Q: The target is thioredoxin from Halobacteriales: MTTDIETDASAPTEPVHVDGQSELNDAVADYDVVLADFYADWCGPCQMLEPVVEALAAETDAAVAKVDVDENQQLATAYGVRGVPTLVLFADGEQVEEIVGVQGEDELRSLVEQYTA

The starting antibody Fv, its heavy (HC) and light (LC) chains each numbered sequentially, is: VH: DVQLQESGPSLVKPSQTLSLTCSVTGDSFSRRNWSWIRKFPGNRLEYMGYVDPFGDARYNPSLKSRISITRDTSKNQYYLDLNSVTTEDTATYYCANGNFAYWGQGTLVTVSA VL: DIVLTQSPATLSVTPGNSVSLSCRASQSVKIMLHWYQQKSHESPRLLIKYASTLESGIPSRFSGSGSGTDFTLSINSVETEDFGMYFCQQRRRGRATFGGGTKLEIK

Predicted complex (target, then binder):
Amino acid sequence: MTTDIETDASAPTEPVHVDGQSELNDAVADYDVVLADFYADWCGPCQMLEPVVEALAAETDAAVAKVDVDENQQLATAYGVRGVPTLVLFADGEQVEEIVGVQGEDELRSLVEQYTA
Amino acid sequence: DVQLQESGPSLVKPSQTLSLTCSVTGDSFSRRNWSWIRKFPGNRLEYMGYVDPFGDARYNPSLKSRISITRDTSKNQYYLDLNSVTTEDTATYYCANGNFAYWGQGTLVTVSA
Amino acid sequence: DIVLTQSPATLSVTPGNSVSLSCRASQSVKIMLHWYQQKSHESPRLLIKYASTLESGIPSRFSGSGSGTDFTLSINSVETEDFGMYFCQQRRRGRATFGGGTKLEIK
Repeated sequence: MTTDIETDASAPTEPVHVDGQSELNDAVADYDVVLADFYADWCGPCQMLEPVVEALAAETDAAVAKVDVDENQQLATAYGVRGVPTLVLFADGEQVEEIVGVQGEDELRSLVEQYTA
Repeated sequence: DVQLQESGPSLVKPSQTLSLTCSVTGDSFSRRNWSWIRKFPGNRLEYMGYVDPFGDARYNPSLKSRISITRDTSKNQYYLDLNSVTTEDTATYYCANGNFAYWGQGTLVTVSA
Repeated sequence: DIVLTQSPATLSVTPGNSVSLSCRASQSVKIMLHWYQQKSHESPRLLIKYASTLESGIPSRFSGSGSGTDFTLSINSVETEDFGMYFCQQRRRGRATFGGGTKLEIK
């Protein structure tokens, strides 16, 4: 029998913008590790975090999903996001970490890499 | 600390619906996935499905036509309905959180005429 | 679905000896493999997550190793409280499956 050696979908090397619940659910189902960045355009600290999450997308096996809370209020509510920035880390399709507010790149990278191969 | 507790009947007749409740304390109930698992006689574990923070459920394909998992965030409860049961559905039923770190005590449900 | 095959089905051991339990996946699960203990009349207890990470509160005599398709749970110096069933589990892409279990029993 020919073995179905499924090629795992490689995580994007740049953050992807998520619009709506179904796109976040798809990312969480398609990738082993997903970092969801809940942000708003008016949020200064969110802009400071932007190069950090870009580096994580490029340099780790995590997929980075950016969620604009002003355009995705129901999604933010479902995950209990009450302020921005908030990062939610998914592994195995399950939320495993929540980081509220700004976090340093080294700390975020260390946290993400606990779940990547 | 998170605590989960199953409740419901211990005996169900064939062709009826098995209905169980899981009560959850000590967590942000509305923001988590919540799962059902069963253990058959002979120690085989089967994942049944989960409900997500949107109230949407995902099911083991082998149960897809018979299973419903729902929740009530006002009560911190989620539910299992398994339709058209047979004696093959006799098992210990567990609720658990989405990463399976916390499990209920389990409840034995016997399907018998 | 990803099939997890555990071996041996039963392992008899004298307390104080060390053992290794095997779990093999039908396709790669990378490090997304978790180990549980279940004693008689108890709920499953998470021991090892993500192949090798010890869950908080679990004794250090437990360890996990492996990646891809071949995984091992090791117990150094088995204690009498360790007897029971051991299950591996994978959860990639939201489709959890369990191995058939290994029964660890007193020799």

A: Every structure and binding outcome here is computed, not measured.

Q: Which direction does binding move with HC p.Pro53Arg/HC p.Asn99Leu/LC p.Met32Arg?

A: Upward, in the prediction, so all three swaps are kept. LC Arg32 adds a salt bridge to target Asp92, which methionine only lay against, and hydrogen bonds to the backbone of target Asp32 and Tyr115. Positive charge probably suits this acidic patch. HC Arg53 keeps proline's contact with target Tyr79 and adds a hydrogen bond to Gln95. HC Leu99 rests on target Glu94 and Val96, where asparagine only grazed Glu94.

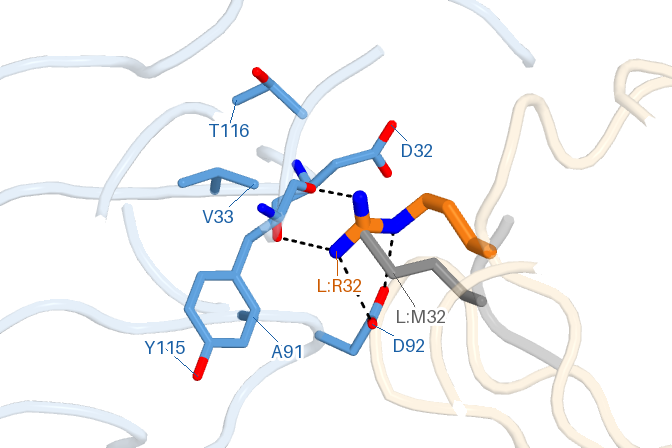
LC p.Met32Arg near target Asp32, Asp92 and Tyr115, with the old side chain gray, the new one orange and target residues blue. The close-ups each come from a single predicted structure, whose polar contacts are dashed; the text goes by what most predictions agree on, which may be fewer bonds.

Q: If we introduce HC p.Arg53Tyr/LC p.Tyr50Leu/LC p.Arg91His, should we expect improvement?

A: No, expect a steep decline from the best design so far. No reliable complex emerges, so the new contacts are unknown. LC Tyr50 hydrogen-bonded to target Asp92 and LC Arg91 formed a salt bridge with it; leucine and a mostly neutral histidine are unlikely substitutes. HC Arg53's bond to target Gln95 is also at stake.

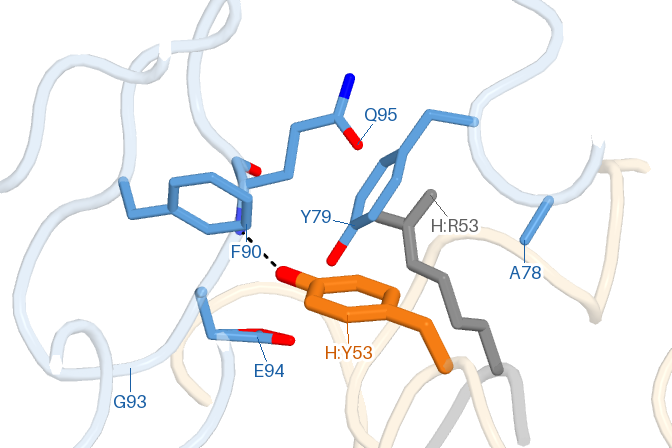
HC p.Arg53Tyr near target Ala78, Tyr79 and Gln95.

Q: Is HC p.Asn33Ser/HC p.Arg53Met/LC p.Lys30Leu bad news for binding?

A: Yes, predicted binding falls sharply, and the antibody's placement becomes uncertain. HC Asn33 hydrogen-bonded to target Gly93 and Glu94, which the shorter serine may not reach. Leucine cannot replace LC Lys30's salt bridges to target Asp8 and Asp32. HC position 53 also loses its charge, but the effects cannot be separated.

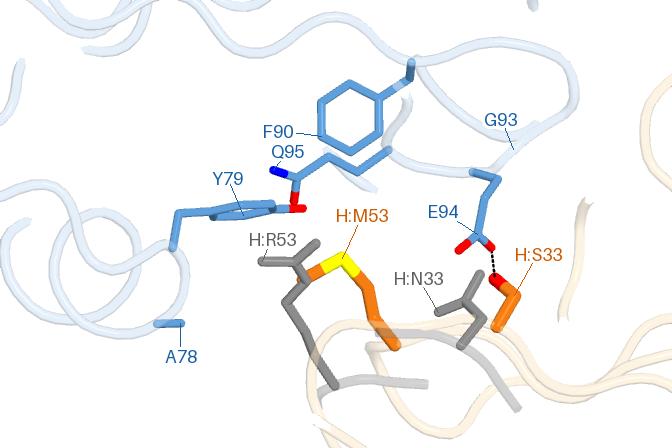
HC p.Asn33Ser/HC p.Arg53Met near target Tyr79, Gly93 and Glu94.

Q: So if I introduce HC p.Phe54Gly/HC p.Gly98Ala, does binding go down?

A: Yes, it is predicted to drop a long way. In CDR-H2, the HC Phe54 ring covered target Gln21, Ala78 and Tyr79, while glycine only brushes Gln21. HC Ala98 sits more closely against target Glu94, but the antibody shifts. Losing the ring's broad contact with the helices is a likely cause.

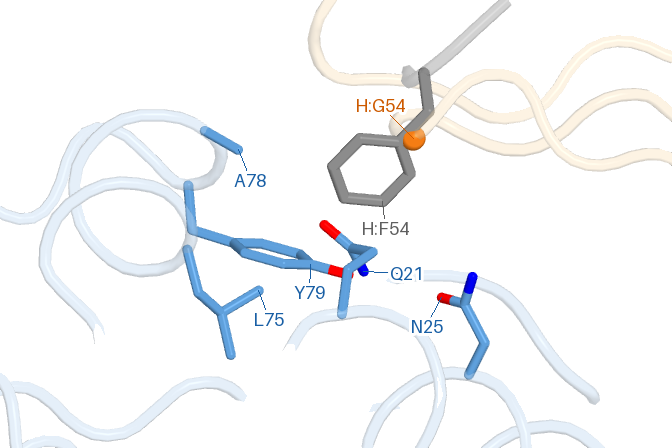
HC p.Phe54Gly near target Gln21, Ala78 and Tyr79.

Q: Which way does binding move with LC p.Arg32Lys/LC p.Tyr50His/LC p.Arg93His?

A: Far downward, by prediction, and the binding position moves. LC Lys32 keeps arginine's charge but loses its salt bridge to target Asp92, and LC His50 hardly reaches that aspartate. LC His93 has a backbone hydrogen bond to target Asp32 where arginine had a salt bridge. Together they appear to loosen the hold on both aspartates.

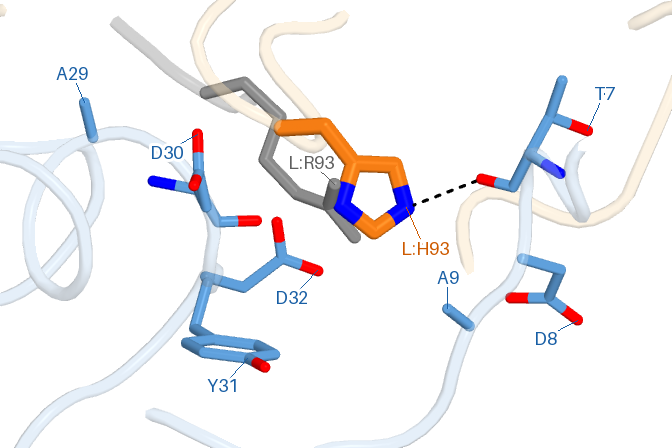
LC p.Arg93His near target Asp30 and Asp32.

Q: Should we expect improvement from HC p.Asp52Asn/HC p.Ala101Ile/LC p.Ile31Arg?

A: Yes, improvement is expected, and all three carry forward. Their own contacts explain little: HC Asn52 just skims target Asn25, HC position 101 still has no lasting contact, and LC Arg31 keeps isoleucine's contact with target Ala117 but loses Thr116. New hydrogen bonds appear elsewhere, from HC Arg32, Asn33 and Arg53 to target Gln95, Glu94 and Ala78 respectively. A more positive overall charge may also suit this acidic target.

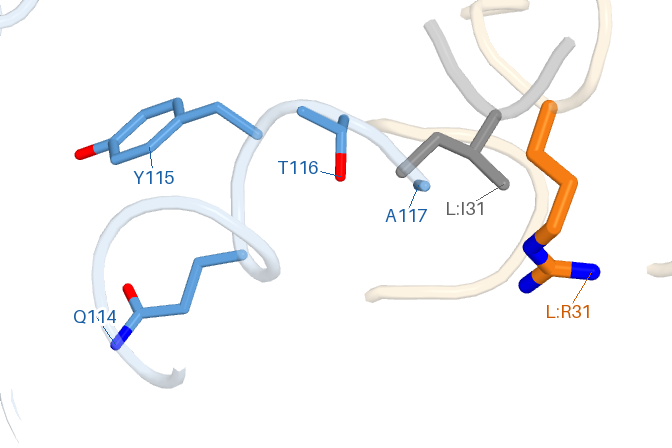
LC p.Ile31Arg near target Thr116 and Ala117.

Q: Is HC p.Leu99Ile/LC p.Arg91His bad news?

A: Yes, modelled binding weakens. HC Ile99 lies against target Glu94 just as leucine did, but LC His91 gives up arginine's salt bridge and is left at the fringe of target Asp92. That lost charge pair is the likelier cause, although HC Asn33 also loses a hydrogen bond to target Glu94.

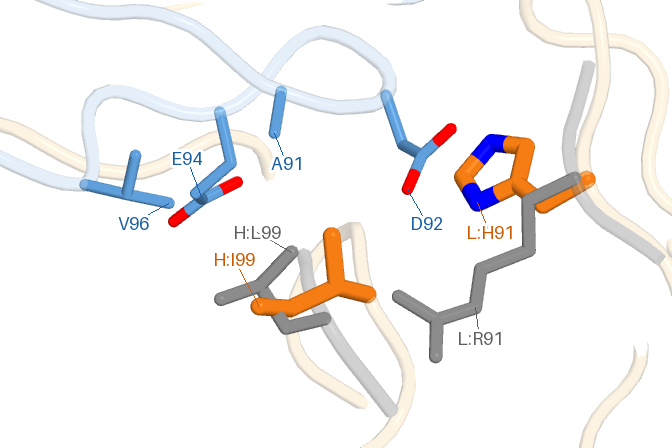
HC p.Leu99Ile/LC p.Arg91His near target Asp92 and Glu94.

Q: If I introduce HC p.Asn33Tyr/HC p.Leu99Ile/LC p.Tyr50Glu, does binding go down?

A: Yes, the computed drop is large, with no dependable arrangement to inspect. A bulky tyrosine may not fit where HC Asn33 bonded to target Gly93 and Glu94. Glutamate at LC position 50 would replace a hydrogen bond to target Asp92 with a like charge, probably causing repulsion.

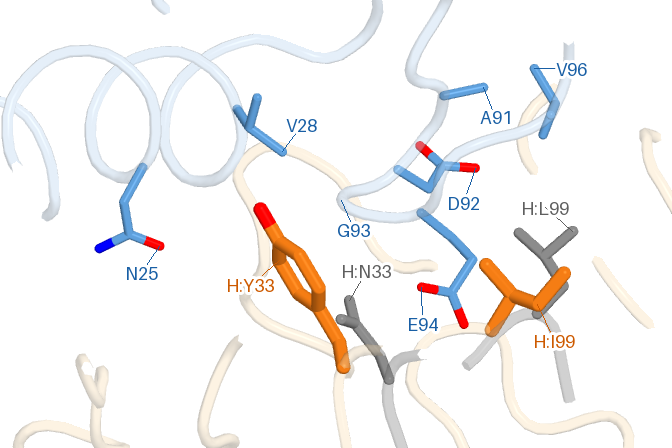
HC p.Asn33Tyr/HC p.Leu99Ile near target Asp92, Gly93 and Glu94.

Q: Which direction does binding move with HC p.Arg32Leu/LC p.Gly94Met?

A: Upward, as modelled, making this the best design so far. HC Leu32 trades arginine's salt bridge with target Glu94 and hydrogen bond to the Gln95 backbone for close contact with Glu94, which gains a hydrogen bond from HC Asn97. LC Met94 settles against target Ala29 and Gly93, where glycine scarcely reached Ala29. A nonpolar side chain plausibly fills the space beside these small residues.

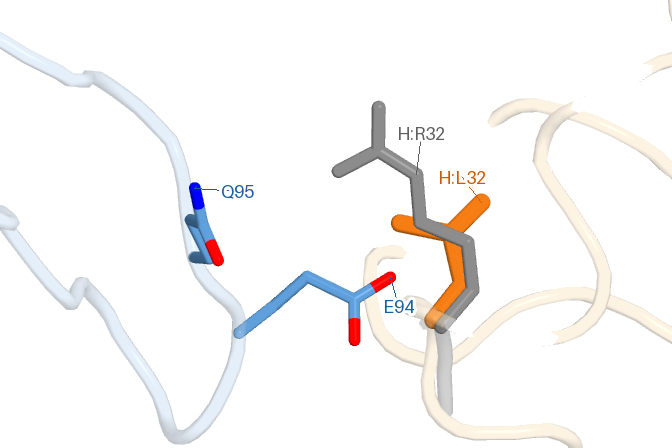
HC p.Arg32Leu near target Glu94 and Gln95.

Q: If we introduce HC p.Arg53Tyr/LC p.Arg93Lys, should the binder improve?

A: No, expect a large decline. HC Tyr53 touches only target Ala78, losing arginine's contacts with Tyr79 and Gln95; a rigid ring may fit poorly here. LC Lys93 picks up backbone hydrogen bonds with target Thr7 and Asp32 but lacks arginine's salt bridge to Asp30. Either swap could be responsible.

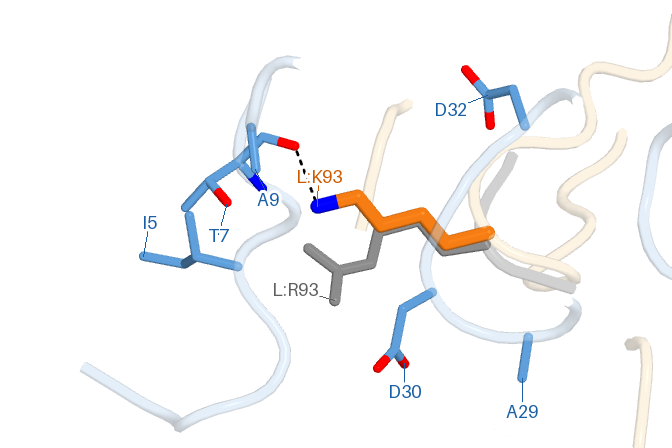
LC p.Arg93Lys near target Thr7, Asp30 and Asp32.

Q: Is HC p.Leu99Glu/LC p.Arg31Ile/LC p.His34Arg bad news?

A: Yes, the prediction is much worse and gives no trustworthy complex. Glutamate would put negative charge where HC Leu99 lay against target Glu94. LC position 31, beside target Ala117, loses its positive charge, and arginine may crowd the spot where LC His34 lightly touched target Asp92.

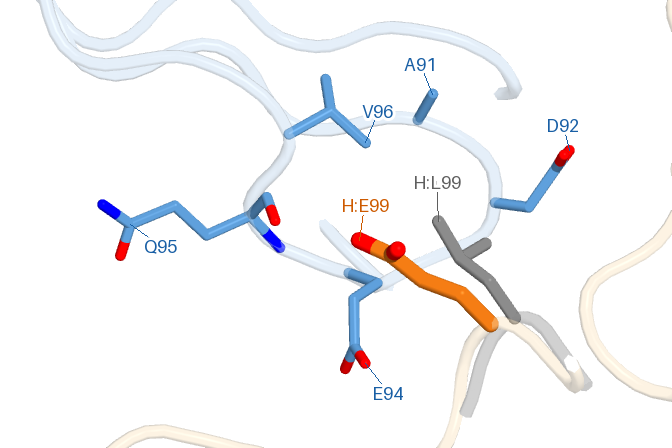
HC p.Leu99Glu, overlaid on the earlier design's pose, near target Asp92 and Glu94.

Q: So with LC p.Lys30Arg/LC p.Arg32Lys, does binding go down?

A: Yes, it is predicted to fall heavily despite the unchanged charge. LC Arg30 keeps lysine's salt bridge to target Asp61 and bonds to the Thr116 backbone, but loses Asp32. LC Lys32 pairs only with target Asp32, whereas arginine also held Asp92 and the Tyr115 backbone. Arginine's broad, flat tip seems better able to engage several partners from position 32.

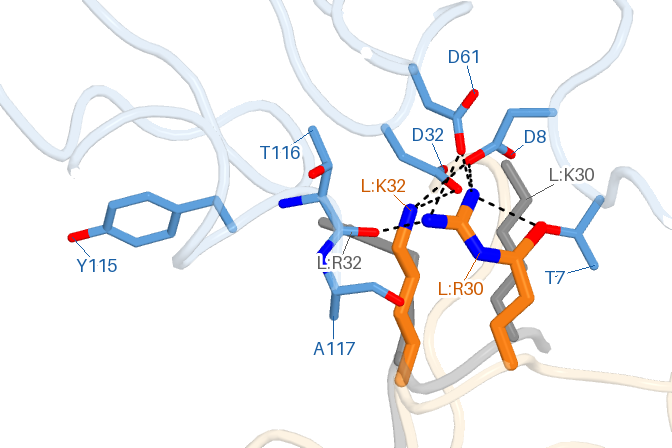
LC p.Lys30Arg/LC p.Arg32Lys near target Asp32, Asp61 and Tyr115.

Q: Which way does binding move with HC p.Asp56Gln/HC p.Arg58Pro?

A: Downward, in the prediction. HC Asp56 hydrogen-bonded to target Gln21 and Asn25, and glutamine keeps only Asn25. HC Pro58 loses arginine's salt bridge to target Asp26 and offers no stable contact instead. Both probably weaken CDR-H2's grip on this polar helix.

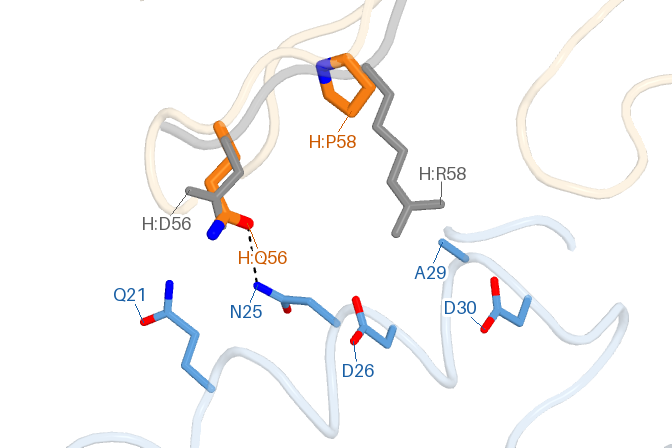
HC p.Asp56Gln/HC p.Arg58Pro near target Gln21, Asn25 and Asp26.

Q: Should we expect improvement from HC p.Arg53Ser/LC p.Tyr50Phe?

A: No, expect a severe decline, with the binding position unresolved. Serine may be too short to reach target Tyr79 as HC Arg53 did. Phenylalanine lacks the hydroxyl that LC Tyr50 could offer target Asp92.

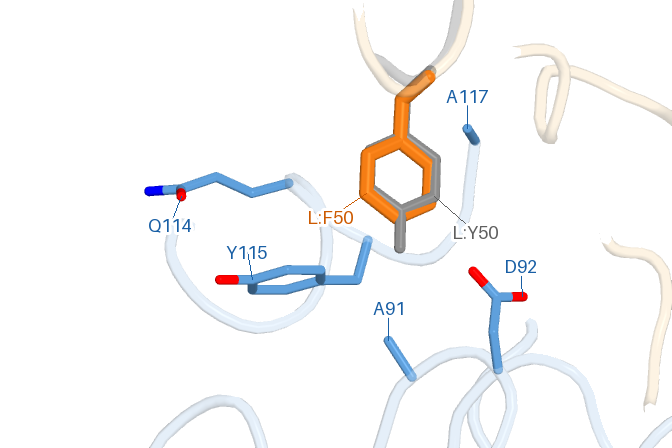
LC p.Tyr50Phe, overlaid on the earlier design's pose, near target Asp92 and Tyr115.

Q: Is HC p.Arg53Met/LC p.Ser28Ala bad news?

A: No, it is predicted to be good news, and both swaps stay. HC Met53 gives up arginine's hydrogen bonds to target Ala78 and Gln95 but nestles against Ala78 and Tyr79, suggesting that flexible nonpolar contact is enough here. LC position 28 has no persistent contact either way. The earlier decline with HC Met53 may therefore reflect its companion swaps.

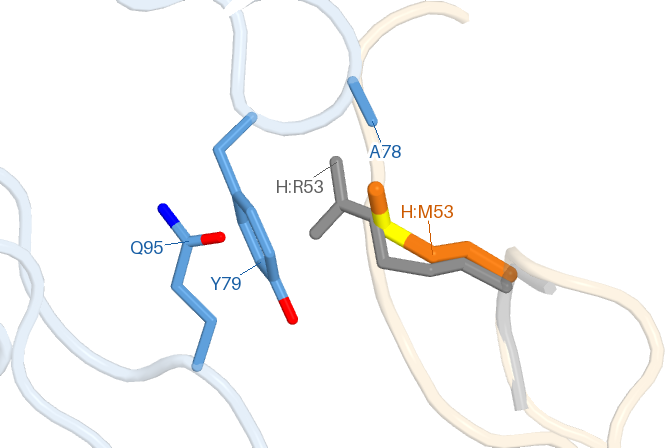
HC p.Arg53Met near target Ala78, Tyr79 and Gln95.

Q: Which design is best overall?

A: That last variant, predicted to bind far better than the start, with a confidently modelled interface: VH: DVQLQESGPSLVKPSQTLSLTCSVTGDSFSRLNWSWIRKFPGNRLEYMGYVNMFGDARYNPSLKSRISITRDTSKNQYYLDLNSVTTEDTATYYCANGLFIYWGQGTLVTVSA VL: DIVLTQSPATLSVTPGNSVSLSCRASQAVKRRLHWYQQKSHESPRLLIKYASTLESGIPSRFSGSGSGTDFTLSINSVETEDFGMYFCQQRRRMRATFGGGTKLEIK

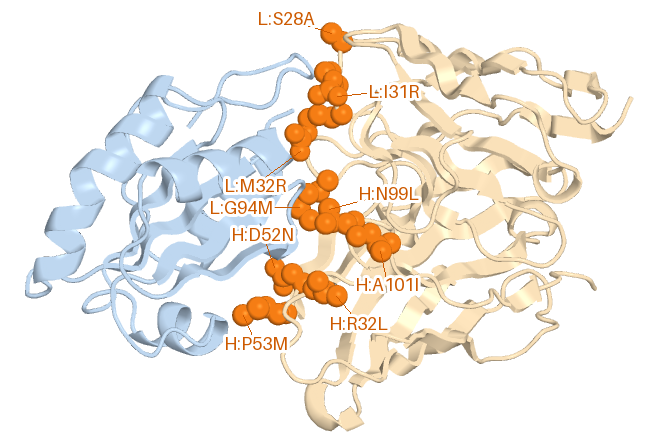
The final complex, with the target pale blue, the binder pale orange and side chains that differ from the start as orange spheres.

Q: What does this target want from a binder?

A: The predictions favor positive light-chain residues facing the target's aspartates: LC Lys30 at Asp32 and Asp61, LC Arg32 at Asp32 and Asp92, LC Arg91 at Asp92, LC Arg92 at Asp8 and Asp32, and LC Arg93 at Asp30.

They favor nonpolar contact from HC Met53 and Phe54 around target Ala78 and Tyr79, and from LC Met94 at target Ala29 and Gly93. Target Glu94 takes hydrogen bonds from HC Asn33 and Asn97, with HC Leu32 and Leu99 alongside. HC Asp56 and Arg58 supply polar partners for target Gln21, Asn25 and Asp26.

They disfavor glutamate beside target Asp92 or Glu94, lysine or histidine in place of the tested light-chain arginines, glycine at HC 54, tyrosine or serine at HC 53, and replacing HC Asn33 or LC Tyr50. Because every variant combines swaps, each single-position preference remains an inference.